The binder covers a patch of strands, a neighbouring helix and adjoining loops on a MORF/ORRM1/DAG-like MORF domain-containing protein from Eucalyptus grandis.

Target sequence: MHWLVVMEGPEGDPTRDEIIDTYIKTVAQVVKSEEKARSKIYTVDTEPYYFAFGVNVFPKLAFKLAGLPRVRWVVVDAYLPLRKGCGAWKL

Starting minibinder, 72 residues: MKERTFDSYEEAFEFAMEVAGLDFVVIEPERATEEEIRYLFSAGPGYPPRTREIKAVLIVDGKKAKIIYPEQ

The two are predicted to dock like this:
């Protein structure tokens, strides 16, 4: 199932790569592997005020992500079928 | 707003799907303030094109879950 995970904004002015690394480490806290975390993240948003990523996990893992300190919200990616025709970011 | 408490996240997820379909947001209890919940129902999760009307908020603390949803 595809979920959008919204994060608290990072402090400072991190690069895109630093923001993406934060997303990977966030998912790795619940899947216990940075390699698995990379494989489950299907899109990233790193623009100012858009600190979010998409992750393909079962509801149990999505609920665990919602409990992490810097995670603000987790929501189902209800528009994913429509967005595939528009091109999503890949890691 | 109605509230309903569940002893498992699976039951809470099933009920969220029943009352909200895919239009629900999951948050932890510490973030479930009155202000944050009102914001979620009024403005949604906040990201274009991902902005949409939310029909339920699912609060999960690992052992229990609560769903907040509109009357009807």
């Amino acid at each position: 199932m595809h979920w959008l995970v919204v994060m608290e904004g990072p402090e400072g002015d991190p690069t895109r790569d630093e923001i993406i690394d934060t997303y990977i480490k966030t998912v790795a806290q619940v899947v216990k592997s940075e390699e698995k975390a990379r494989s489950k993240i299907y899109t990233v948003d790193t623009e100012p005020y858009y600190f979010a990523f998409g992750v393909n996990v079962f509801p149990k893992l999505a609920f665990k992500l919602a409990g992490l300190p810097r995670v603000r919200w987790v929501v189902v990616d209800a528009y994913l079928p429509l967005r595939k025709g528009c091109g999503a970011w890949k890691l | 707003m109605k509230e309903r408490t569940f002893d498992s996240y699976e039951e809470a997820f099933e009920f969220a799907m029943e009352v909200a379909g895919l239009d629900f947001v999951v948050i932890e209890p510490e973030r479930a303030t009155e202000e944050e919940i009102r914001y979620l129902f009024s403005a949604g999760p906040g990201y274009p094109p991902r902005t949409r009307e939310i029909k339920a908020v699912l609060i999960v603390d690992g052992k229990k879950a609560k769903i907040i949803y509109p009357e009807q």

The target's strands present W3 and W73 through V76, its helix presents P59, K60, F63, A66 and G67, and a loop exposes the backbone of L68, P69 and V71. All structures and shifts in binding here are computed, and none is confirmed by measurement. Each round applies changes to the template, the best binder so far.

Round 1. Is the L22I, R31V, I54M variant likely to gain or lose affinity?

Prediction: Likely to lose a great deal. Binder R31 forms a salt bridge with target E8 and hydrogen bonds to the P69 and V71 backbone, which valine's side chain cannot do. However, the variant has no reliable bound structure, so the cause stays open.

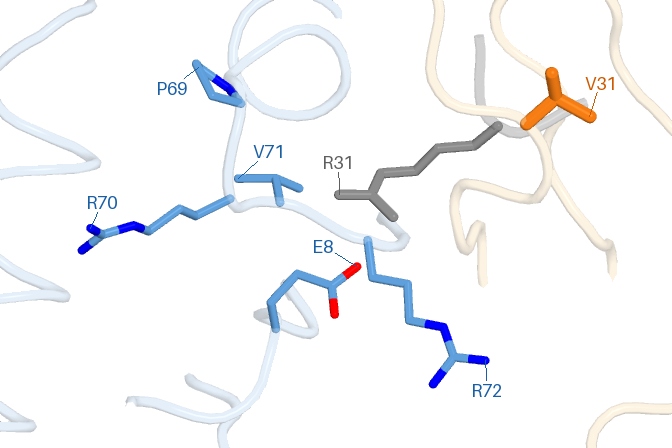
R31V overlaid on the template's pose near target E8, P69 and V71, with the old side chain gray, the new orange and target residues blue. Throughout, dashed lines are the polar contacts of just the one model drawn; a bond that most other predictions lack is treated as absent in the text.

Round 2. What would you expect from F24Y with V26Y?

Prediction: Expect much weaker binding. Binder F24 rests on target W3 and V76, while V26 touches target F63 and A66 and pairs backbones with V74. Tyrosines may crowd this pairing, though no dependable pose emerges to show it.

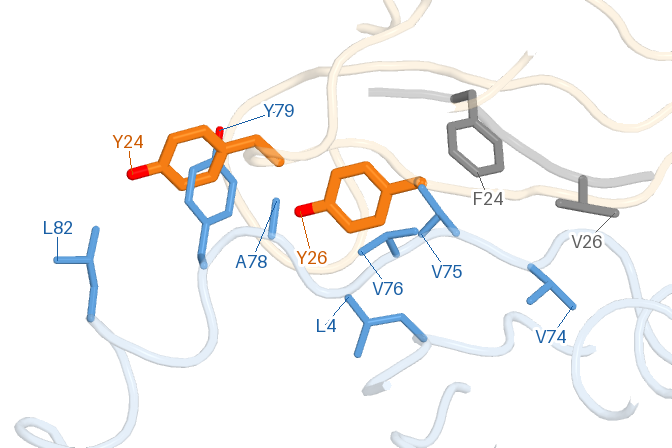
F24Y and V26Y overlaid on the template's pose near target V74, V75 and V76.

Round 3. Keep, cut or indifferent: Y9L, L22I and R31S?

Prediction: Cut; modelled binding worsens sharply, with no convincing placement. In the template, Y9 lies against target K60 and F63, and L22 against V76 and A78. As in round 1, L22I accompanies the loss of R31, so their effects cannot be separated.

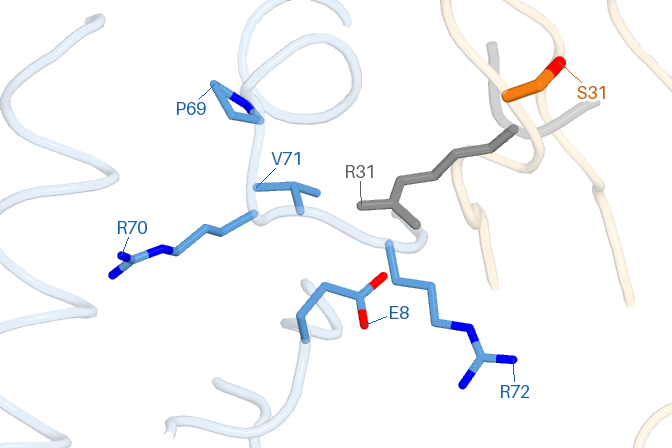
R31S overlaid on the template's pose near target E8, V71 and R72.

Round 4. How do L22T, E28R and K63D affect binding?

Prediction: They boost predicted binding, and all three enter the template. Binder E28 only touches target G67, whereas R28 also reaches P69 and hydrogen bonds to the L68, P69 and V71 backbone. Arginine can donate to carbonyl oxygens and glutamate cannot, a plausible but unisolated contribution. Binder T22 keeps target V76 but loses A78, and D63 makes no lasting contact.

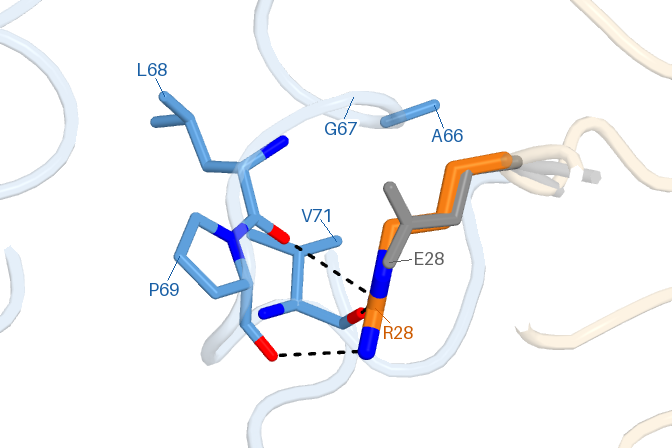
E28R beside target G67, L68, P69 and V71.

Round 5. Do T22K, V26M and R50Y make the binder stick better?

Prediction: No, computed binding is far worse, in a different pose. Binder M26 lies on target W73 and V75, giving up valine's pairing with V74 and its contacts with F63 and A66. The longer side chain may not fit the original site. Binder K22 only grazes the target, and position 50 has no stable contact before or after.

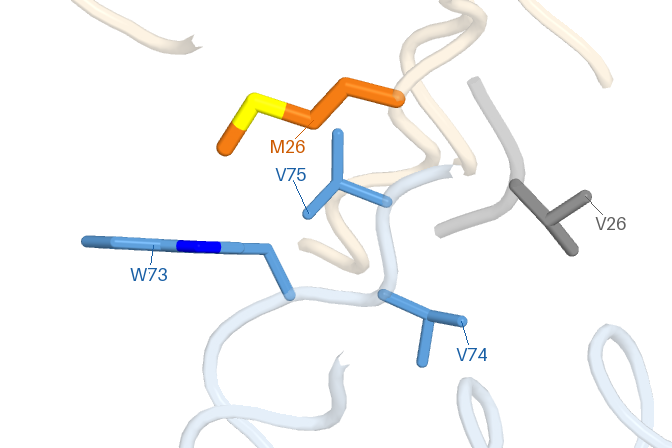
V26M near target W73, V74 and V75, with the template overlaid on the new pose.

Round 6. Is affinity likely to rise or fall with L40R and P45V?

Prediction: Likely to fall steeply. Binder L40 and P45 both lean on target W73; neither replacement holds a contact, and the binder sits differently. Adding a charge and removing a loop-stiffening proline may disrupt the nonpolar cover over that ring.

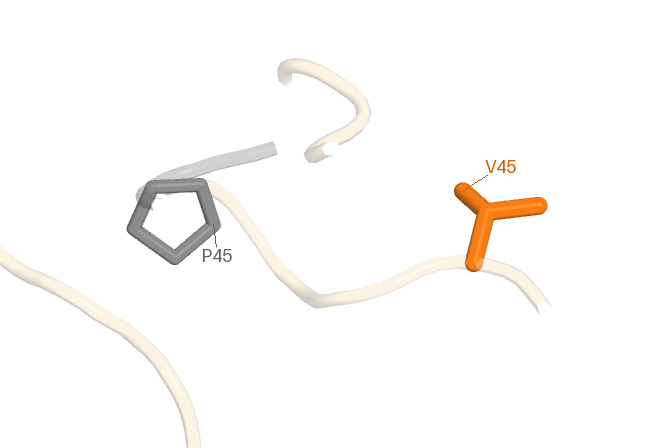
P45V with the template overlaid on the new pose and no target residue near enough to draw.

Round 7. What should happen with R28K and R52N?

Prediction: Expect roughly unchanged binding, so the template stays. Binder K28, also a positive donor, keeps the bonds to the target's loop backbone. Binder N52 loses arginine's hydrogen bond to target V76, suggesting that bond is dispensable.

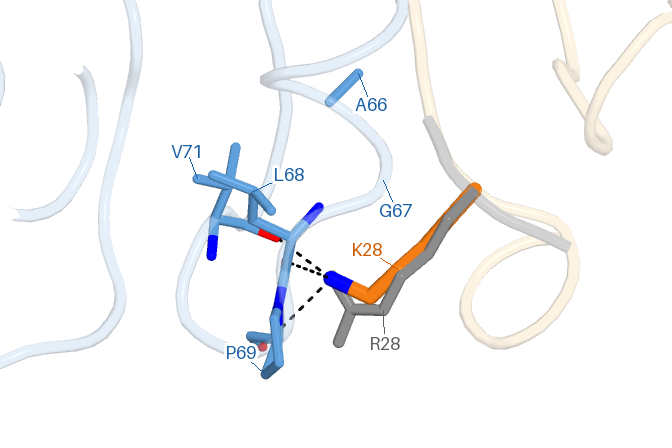
R28K beside target G67, L68, P69 and V71.

Round 8. What is your call on E36Q with L58V: keep, cut or indifferent?

Prediction: Keep; modelled binding improves, and both join the template. Binder position 36 still only brushes target W73, and 58 still meets F63. Elsewhere, binder V60 gains target A66, while V26 loses packing against V74 but retains the backbone bond. These small shifts do not clearly explain the gain.

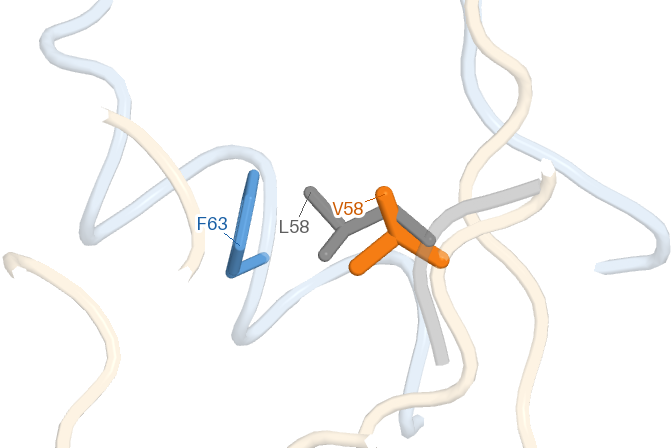
L58V beside target F63.

Round 9. What do I27Y and R28E do to binding?

Prediction: They are expected to erode it. Binder Y27 keeps isoleucine's contact with target W73, but E28 loses the loop hydrogen bonds, and binder L40 leaves W73. Either the acid near backbone carbonyls or the bulkier tyrosine could be responsible.

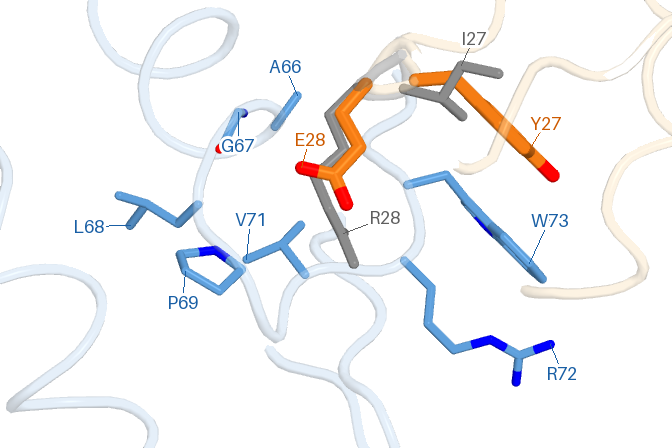
I27Y and R28E near target G67, P69 and W73.

Round 10. Would F13L with R28A tighten the binder's hold?

Prediction: No, predicted binding is much worse. Binder L13 retains target P59 and F63 but loses M1 and W3, and A28 makes none of arginine's hydrogen bonds. The pose shifts, and binder V25 leaves target W73 and V75. Weakening two separate contact points together may let the binder slide.

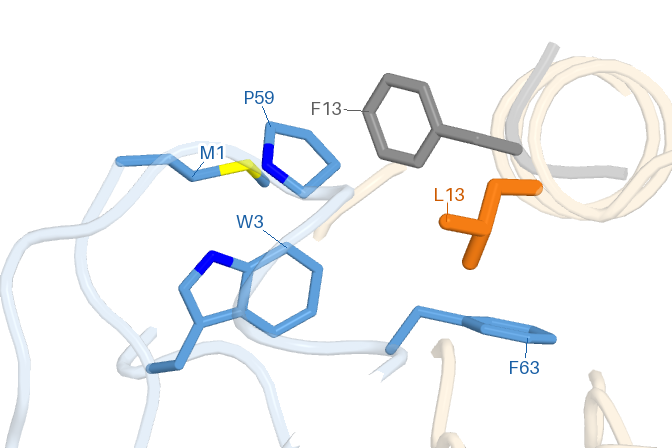
F13L with target M1, W3, P59 and F63.

Round 11. Does the V25A, P29K, R31Q variant stand to gain or lose affinity?

Prediction: Likely to lose heavily. Alanine trims a side chain that covers target W73 and V75, and glutamine lacks the charge that pairs with target E8. Binder P29 has no regular contact but may shape its loop. Without a trustworthy pose, each explanation is tentative.

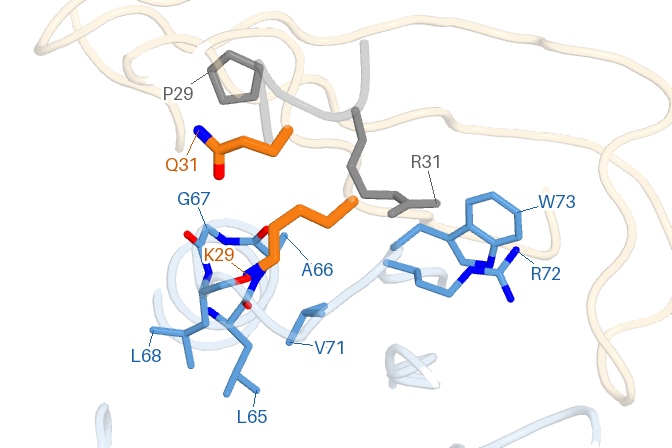
P29K and R31Q overlaid on the template's pose near target G67, V71 and R72.

Round 12. What would you expect from Y9F, R28D and L40F?

Prediction: Expect similar binding; the template stays. Binder D28 loses the loop hydrogen bonds, but R31 now bonds to the backbone of target P69 and V71. Binder F9 adds target P59, and F40 keeps W73. These contacts may compensate, so a positive charge at 28 appears not to be essential.

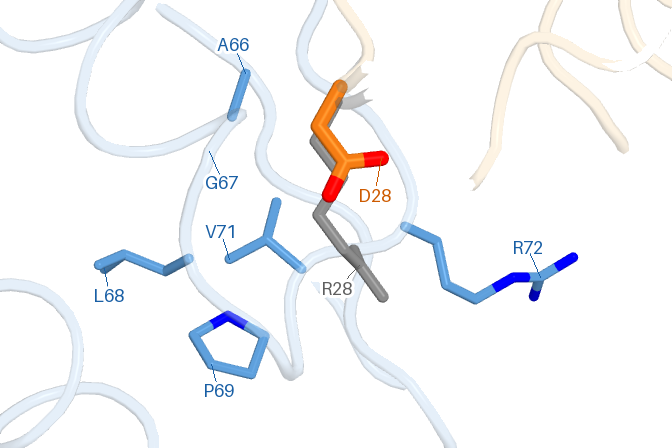
R28D near target A66, G67, P69 and V71.

Round 13. Keep, cut or indifferent: F13R, R28K and R50K?

Prediction: Cut; computed binding worsens greatly, and no credible pose remains. R28K is tolerated in round 7, and binder R50 has no stable contact. Suspicion therefore falls on F13R, which brings a charge to the nonpolar patch of target M1, W3, P59 and F63.

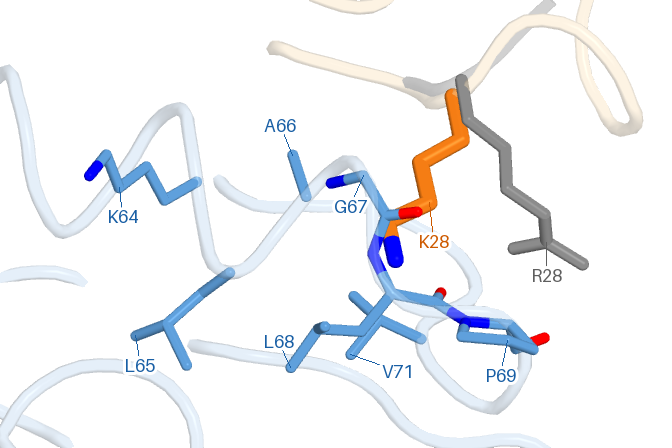
R28K overlaid on the template's pose near target G67, L68 and P69.

Round 14. How do Y9W, R31L and V60M alter binding?

Prediction: They leave modelled binding about as is, and are not adopted. Binder L31 loses the salt bridge to target E8 but still touches R72. Binder W9 trades target F63 for P59, M60 keeps F63, and Y39 gains W73. The salt bridge thus seems dispensable here, which cautions against blaming position 31 alone for earlier losses.

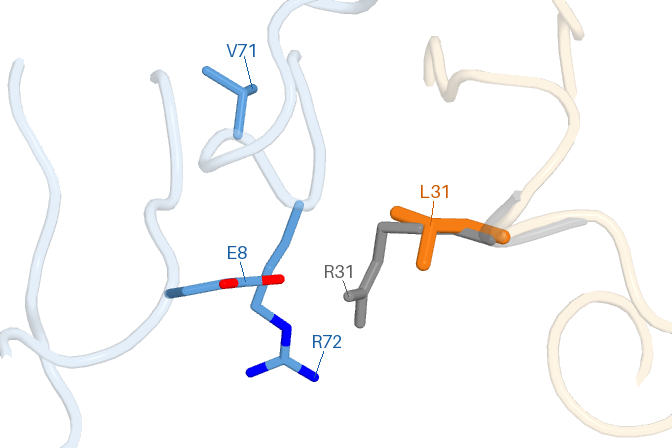
R31L with target E8, V71 and R72.

Round 15. Do F13M, Q36M and V60T help the binder stick?

Prediction: No, predicted binding stays roughly where it is, as does the template. Flexible, nonpolar M13 preserves phenylalanine's contacts. Binder M36 settles against target W73, while T60 loses A66, and binder R28 moves its hydrogen bonding to target G67. Gains and losses may cancel.

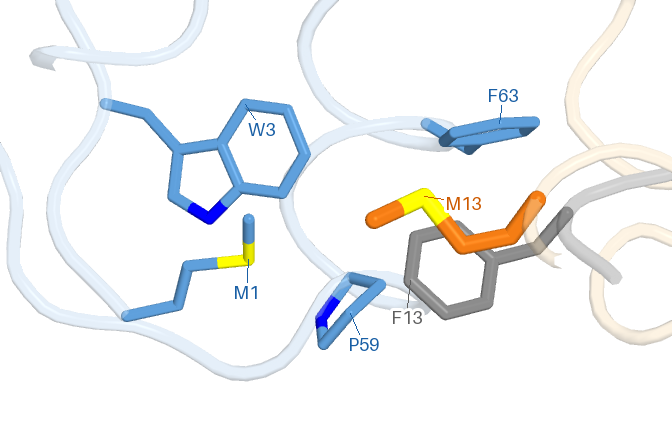
F13M with target M1, W3, P59 and F63.

Round 16. Are V26K, Q36S and P45K likely to raise or lower affinity?

Prediction: Likely to lower it drastically. In a different pose, binder K26 bonds to the backbone of target A66, L68 and V71 instead of pairing with V74. Binder K45 loses proline's contacts with target W73 and V75, and S36 holds none. Lysines probably suit these nonpolar sites poorly, despite the new hydrogen bonds.

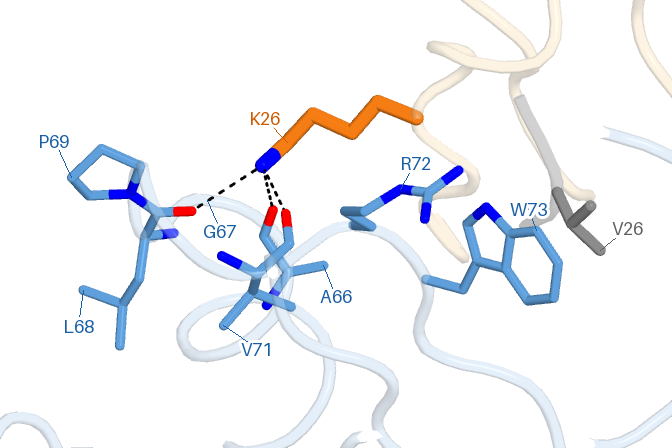
V26K near target A66, L68 and V71, with the template overlaid on the new pose.

Round 17. What should Y9L with F13T do?

Prediction: Expect little difference in binding, so neither is carried forward. Binder L9 keeps target K60 and F63, while T13 retains only P59. Neighbours may make up the difference: binder M17 reaches target M1, F24 reaches F63, and E10 forms a salt bridge with K60.

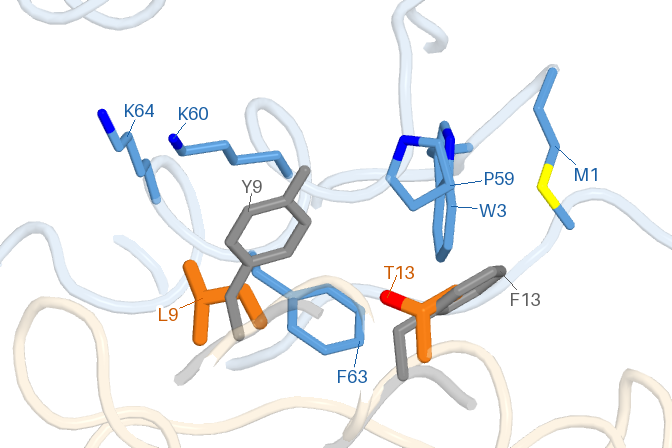
Y9L and F13T with target M1, P59, K60 and F63.

The best design overall is the round 8 variant, carrying L22T, E28R, E36Q, L58V and K63D. It is predicted to bind far better than the start, with a confidently modelled interface.

Final sequence: MKERTFDSYEEAFEFAMEVAGTDFVVIRPERATEEQIRYLFSAGPGYPPRTREIKAVVIVDGDKAKIIYPEQ

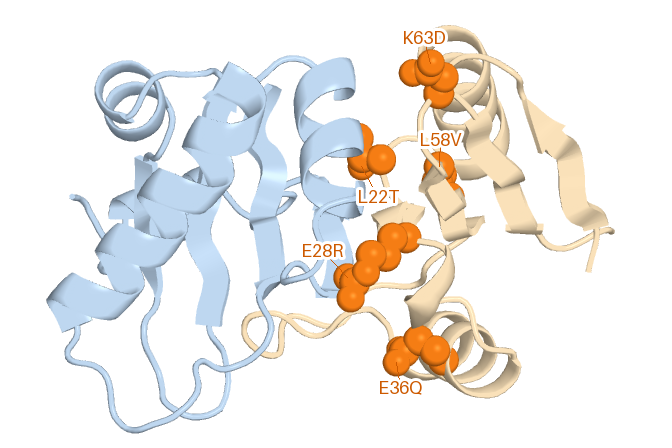
The final complex, with the target pale blue, the binder pale orange and side chains that differ from the start as orange spheres.

The predictions favor a nonpolar binder strand, F24 through I27, lying along target W73 to V76, with a compact valine at 26 pairing backbones with V74. Around it, binder Y9, F13, V58 and V60 cover target F63, and L40 and P45 cover W73. Position 9 accepts several hydrophobic side chains, and 13 accepts methionine or threonine in the combinations tried. At the target's L68 to V71 loop, the predictions favor a long donor, arginine or lysine, at binder position 28, although R31 can apparently stand in.

They disfavor large side chains at binder position 26, positive charges at the nonpolar positions 13, 40 and 45, and shrinking 13 and 28 together. Each warning rests on combined changes, so no single substitution is proven responsible.